# Swapping side chains on a minibinder for signal peptidase I

The target is signal peptidase I from *Lentisphaera araneosa*.

Target sequence: MKMKSSSMEPTITKGSIVTLTKNYNEVNRFDIMVFNPYQFPENYFIFRVIGLPGEHIKLEGESVYINGKNLDIPNDLKYVELEAKFNNITLKENEFYLMGDNTTNSNDSRFLGPIRTNQFVSKLKKSKALTNESN

Starting minibinder: QKITLASENDNLKIRMIFLKEYVEELKSSGNPEGLNPEKVKSLMKQLENGMKSVKDDDGSDPEVIEEAEKFLQILKEILAELEKKQQ

Nothing here was measured: every structure and every effect on binding is a prediction.

## K2F

With K2F, the modelled complex seemed about as tightly bound as before. Neither lysine nor phenylalanine at this binder loop position made steady contact with the target, which probably explains the indifference. The starting design remained the parent sequence.

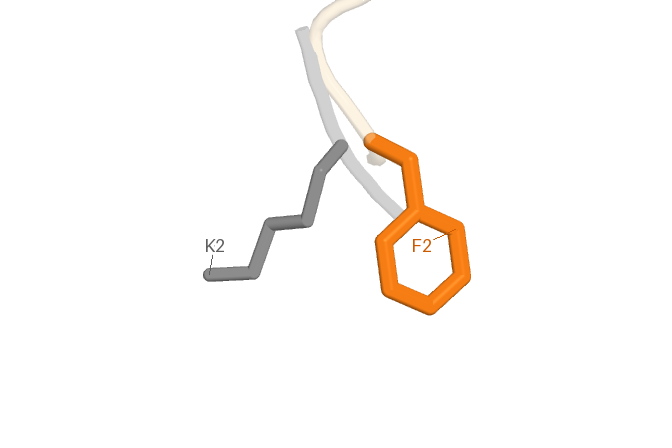
K2F, with no target residue close enough to draw; close-ups show old side chains in gray, new ones in orange and target residues in blue. These views use one predicted model apiece and draw its polar contacts as dashes; only those that persist from model to model count as bonds in the text.

## T4H

Predicted binding stayed put with T4H. In the same loop, threonine had only grazed target K4 and Y44, whereas histidine paired its backbone with target E42 and Y44 and hydrogen-bonded to N43. The extra bonds brought no clear benefit, and the swap was dropped.

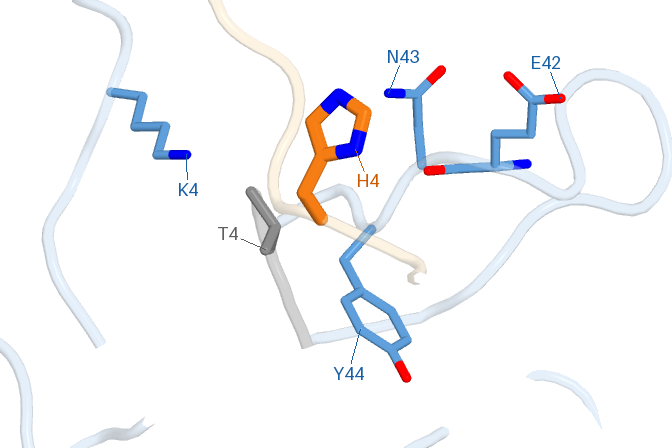
T4H with target K4, E42, N43 and Y44.

## E25F/L43V

Modeling suggested that E25F/L43V cost the binder affinity. On its first helix, E25 had formed a salt bridge with target K85, while phenylalanine found no steady partner. On its second, the shorter valine barely reached target E83, where leucine had packed. Either loss could have mattered, and neither swap was kept.

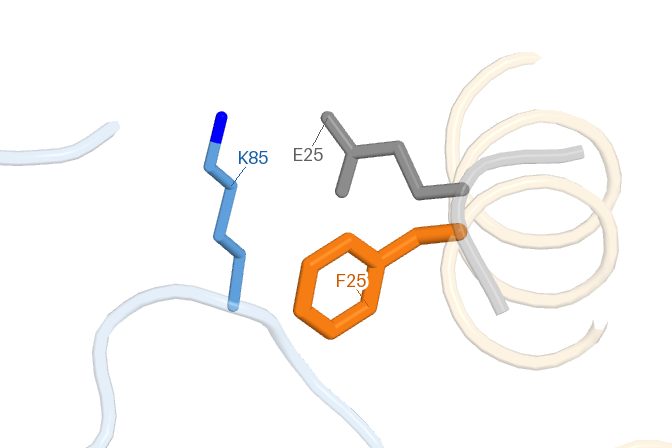
E25F with target K85.

## E8K/E25I

Binding-wise, the E8K/E25I mutant was predicted to be impaired, and it was discarded. On the binder's first helix, E8 had hydrogen-bonded to target S6 and formed a salt bridge with K14. Lysine did neither, plausibly because it brought positive charge toward another lysine. Isoleucine at 25 still leaned on target K85 but could not pair with its charge.

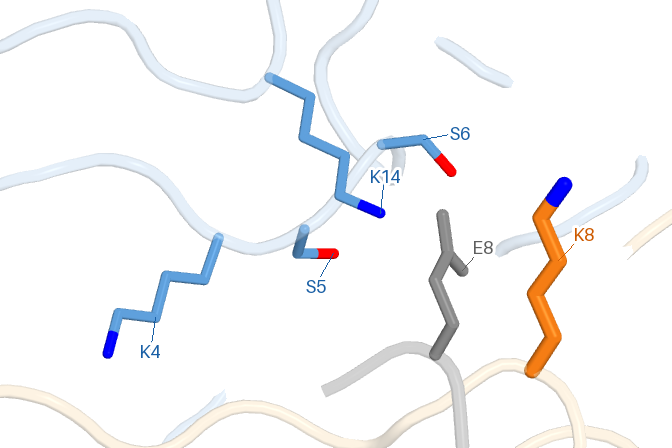
E8K with target K4, S5, S6 and K14.

## Q46N/N49H

Once Q46N/N49H was made, the computed interaction was undermined. Q46, on the binder's second helix, had packed against target L82 and F111 and hydrogen-bonded to the backbone of E83. Asparagine, one carbon shorter, apparently fell short of them. Histidine at 49 gained packing on target T104, but the pair was left behind.

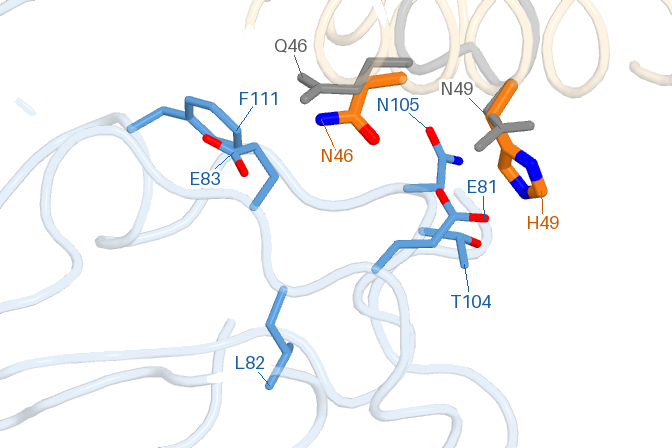
Q46N/N49H with target E81, L82, E83, T104, N105 and F111.

## G50H

The G50H mutant was predicted to bind the target better. Glycine, which has no side chain, had scarcely touched target N105 from the binder's second helix. Histidine packed against that residue, likely filling space that had been empty. This mutant became the parent sequence.

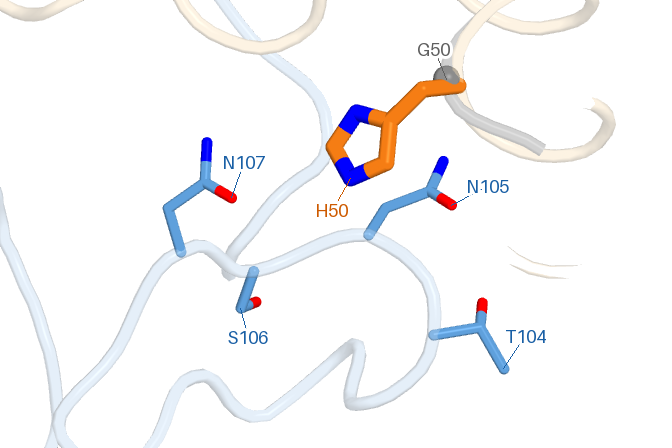
G50H with target T104, N105, S106 and N107.

## N49T

With N49T, the modelled complex seemed just as tightly bound as its parent. Like asparagine, threonine only brushed target T104 and N105, suggesting a peripheral position. The binder's neighboring H50 picked up a hydrogen bond to N105, but the parent sequence stayed in place.

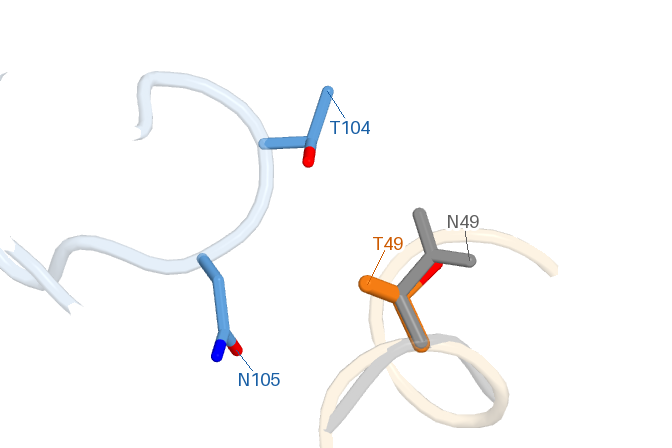
N49T with target T104 and N105.

## N11L/H50Q

Predicted binding went down sharply with N11L/H50Q, and the mutant was dropped. N11, on the binder's first helix, had hydrogen-bonded to target S5. Leucine kept the backbone bond to target N107 but could only pack against the serine. Glutamine at 50 still rested on target N105. The lost polar contact is a reasonable suspect, though neither swap was tried alone.

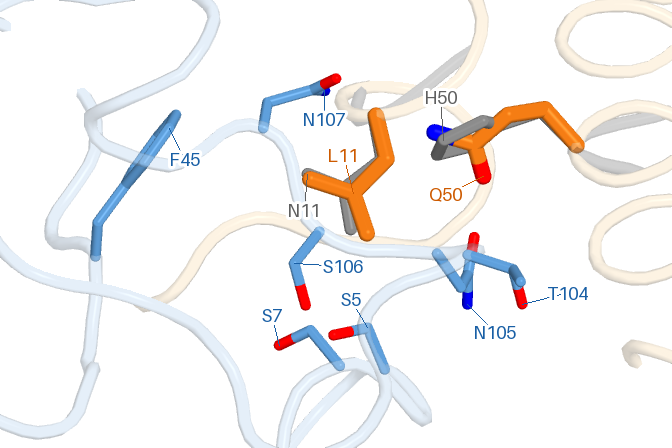
N11L/H50Q with target S5, S7, F45, T104, N105, S106 and N107.

## T4K/H50F

Modeling suggested that the binder retained its affinity upon T4K/H50F. Lysine at 4 paired its backbone with target Y44, and phenylalanine packed on target N105 as histidine had, hinting that another ring can serve there. Binder E8 and K39 lost their salt bridges and N11 its bond to target S5, so those contacts were not indispensable here. The parent sequence was unchanged.

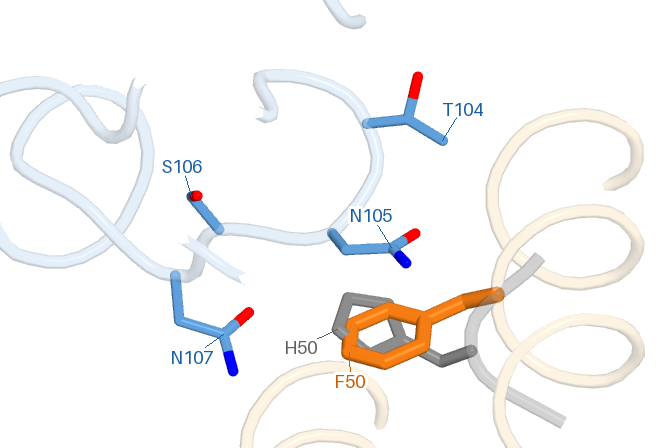
H50F with target T104, N105, S106 and N107.

## E8W/S42K

Binding-wise, the E8W/S42K mutant was severely impaired in the prediction. Tryptophan packed on target S6 and N105 but gave up glutamate's hydrogen bonds and salt bridge, perhaps a poor trade in so polar a spot. On the binder's second helix, S42 had hardly reached target E83. Lysine packed there and formed a salt bridge with target E81, while binder K39 lost its bridge to E83. Both swaps were discarded.

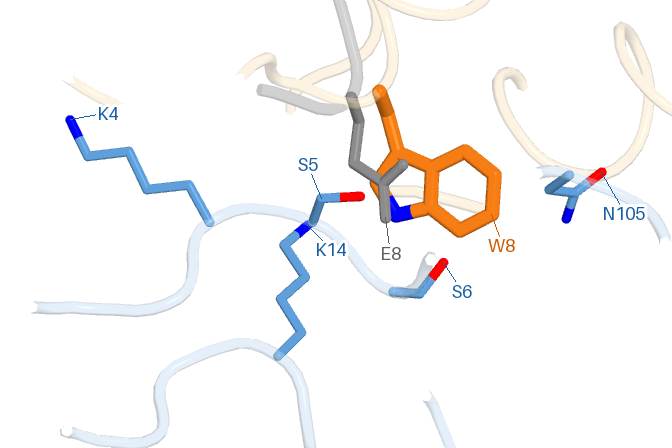
E8W with target K4, S5, S6, K14 and N105.

## I3K/A6P

Once I3K/A6P was made, the predicted interaction was strengthened. In the binder's opening loop, I3 had packed on target M1 and Y44. Lysine kept Y44, packed on E42 and hydrogen-bonded to the backbone of P41. Proline at 6 lacked alanine's backbone bond to target Y44 but settled against F45, and may have stiffened the loop. Which swap helped more is unknown, and both entered the parent sequence.

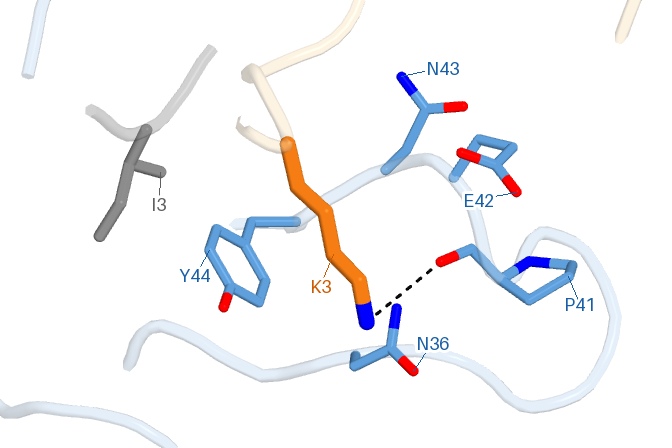
I3K with target N36, P41, E42, N43 and Y44, with the old binder laid onto the new pose.

## L5F/P6H

The L5F/P6H mutant was predicted to bind worse and was set aside. Binder L5 had nestled among target M1, M3, Y44, F45 and I46. Phenylalanine lost F45 but also reached K2, V18 and V34. Histidine at 6 kept proline's contact with target F45 and hydrogen-bonded to the backbone of Y44. These richer contacts do not explain the decline.

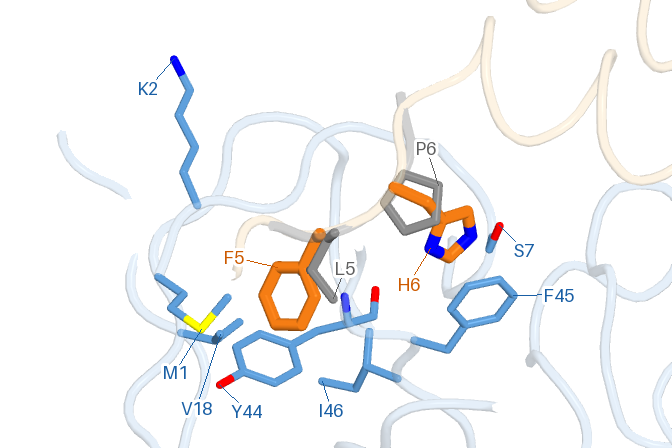
L5F/P6H with target M1, K2, S7, V18, Y44, F45 and I46.

## K3L/Y22R

With K3L/Y22R, the computed complex seemed no tighter or looser. Leucine at 3 lost the bond to target P41 but still packed on E42 and Y44. On the binder's first helix, arginine traded tyrosine's hydrogen bond to target E83 for a salt bridge, keeping contact with A84 but not K85. Both may have preserved enough of the old roles, and the parent sequence stood.

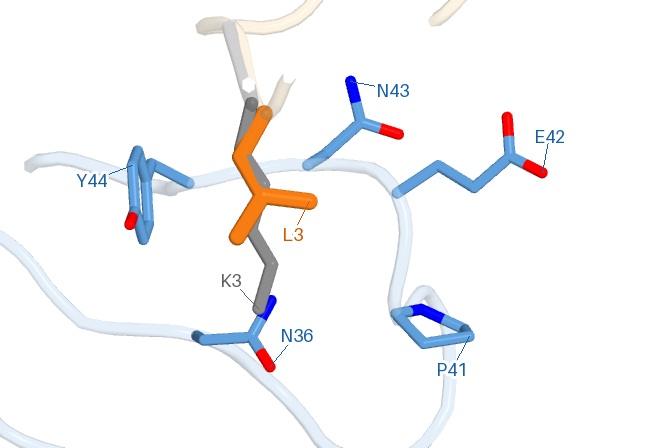
K3L with target N36, P41, E42, N43 and Y44.

## R15M/F18Y

Predicted binding went down with R15M/F18Y. On the binder's first helix, R15 had hydrogen-bonded to target N107 and the backbone of S106, whereas methionine only packed on F111. Binder F18 had sat among target F40, N107, F111 and L112. Tyrosine kept just F111 and bonded to the backbone of K85, possibly because its hydroxyl suited that largely greasy patch poorly. Neither swap was kept.

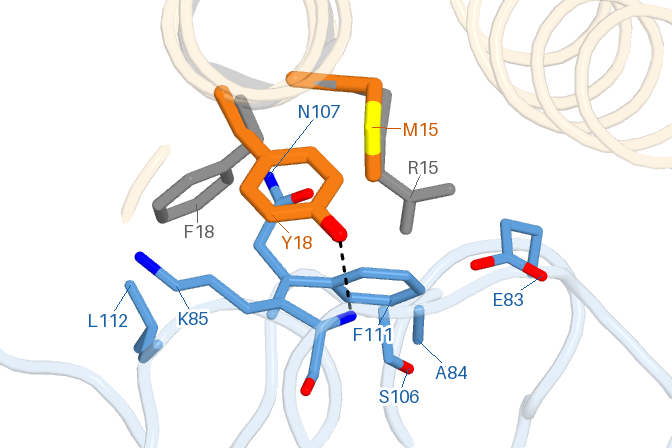
R15M/F18Y with target E83, A84, K85, S106, N107, F111 and L112.

## I14V/E25Y

Modeling suggested that affinity held steady upon I14V/E25Y. On the binder's first helix, the smaller valine let go of target F45 but kept F40 and N107. Tyrosine at 25 packed on target K85 without a salt bridge, so the earlier declines involving E25 need not have come from losing its charge. The parent sequence carried on.

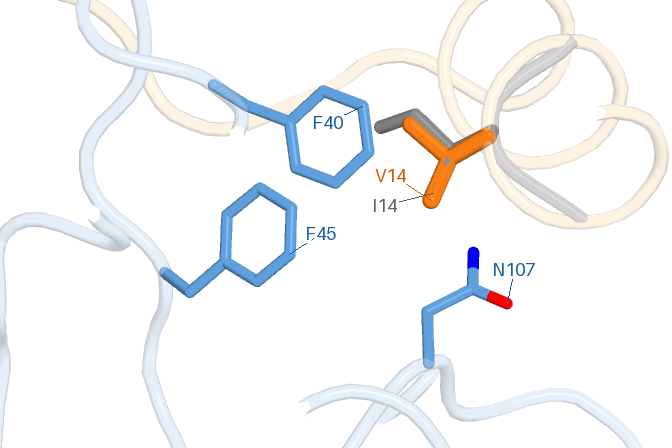
I14V with target F40, F45 and N107.

## L5K

Binding-wise, the L5K mutant was predicted to be impaired. Lysine still lay against target M1, M3 and I46 but lost Y44 and F45, and a charge is generally costly in such hydrophobic surroundings. Since the phenylalanine mutant also declined, the site may favor leucine's shape as well as its greasiness. Leucine stayed.

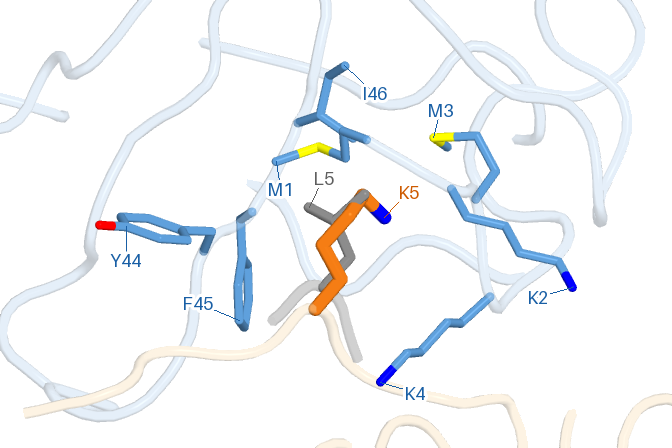
L5K with target M1, K2, M3, K4, Y44, F45 and I46.

## E8Y/N11Y

Once E8Y/N11Y was made, the modelled interaction was badly undermined. Tyrosine at 8 kept a bond to the backbone of target S6 but lost those to its side chain and to K14. Tyrosine at 11 hydrogen-bonded to target S7 instead of S5. The bulky rings may have fitted this serine-rich loop poorly, and both were rejected.

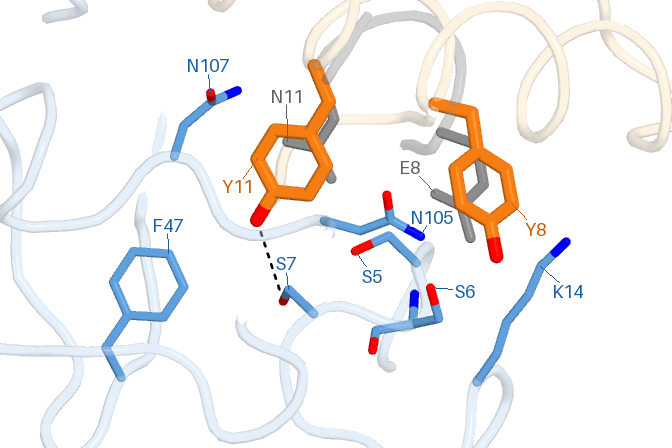
E8Y/N11Y with target S5, S6, S7, K14, F47, N105 and N107.

## T4K

The T4K mutant was predicted to bind about as well as the parent sequence. Lysine kept threonine's backbone bonds to target N43 and Y44 and added one to E42. Any of the side chains tried could supply such backbone contacts, which may explain the tolerance. The swap was not adopted.

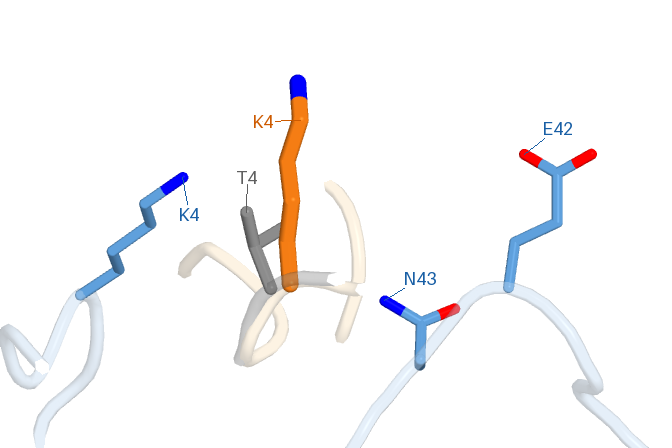
T4K with target K4, E42 and N43.

## What this target wants from a binder

The best design carried I3K, A6P and G50H, and was predicted to bind better than the starting one.

Final sequence: QKKTLPSENDNLKIRMIFLKEYVEELKSSGNPEGLNPEKVKSLMKQLENHMKSVKDDDGSDPEVIEEAEKFLQILKEILAELEKKQQ

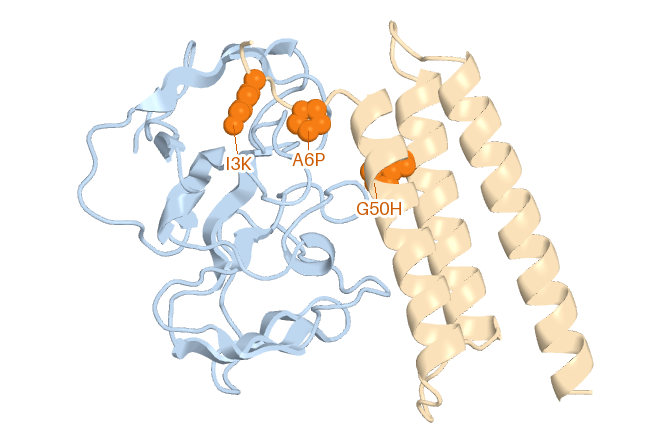
The final complex, with the target in pale blue, the binder in pale orange and the changed side chains as orange spheres.

In the binder's opening loop, the predictions favor leucine at 5, tucked against target M1, M3 and Y44 through I46, flanked by the K3/P6 pair. Positions 2 and 4 appear permissive.

On the first helix, they favor acidic E8 and small, polar N11 facing target S5, S6 and K14. Every mutant that altered either fared worse, often greatly, although always with a second swap present. R15 supplies hydrogen bonds near target N107, while F18 and an aliphatic residue at 14 cover the hydrophobic surface around F40. Position 22 accepted tyrosine or arginine to engage target E83, and 25 accepted glutamate or tyrosine against K85.

On the second helix, the predictions favor keeping the reach of L43 and Q46 toward target E83, and placing histidine, or perhaps phenylalanine, at 50 against N105.

They argue against lysine at 5, a positive charge at 8 and bulky rings at 8 or 11. They also caution against choosing swaps for added contacts alone, since several mutants gained contacts without gaining predicted affinity.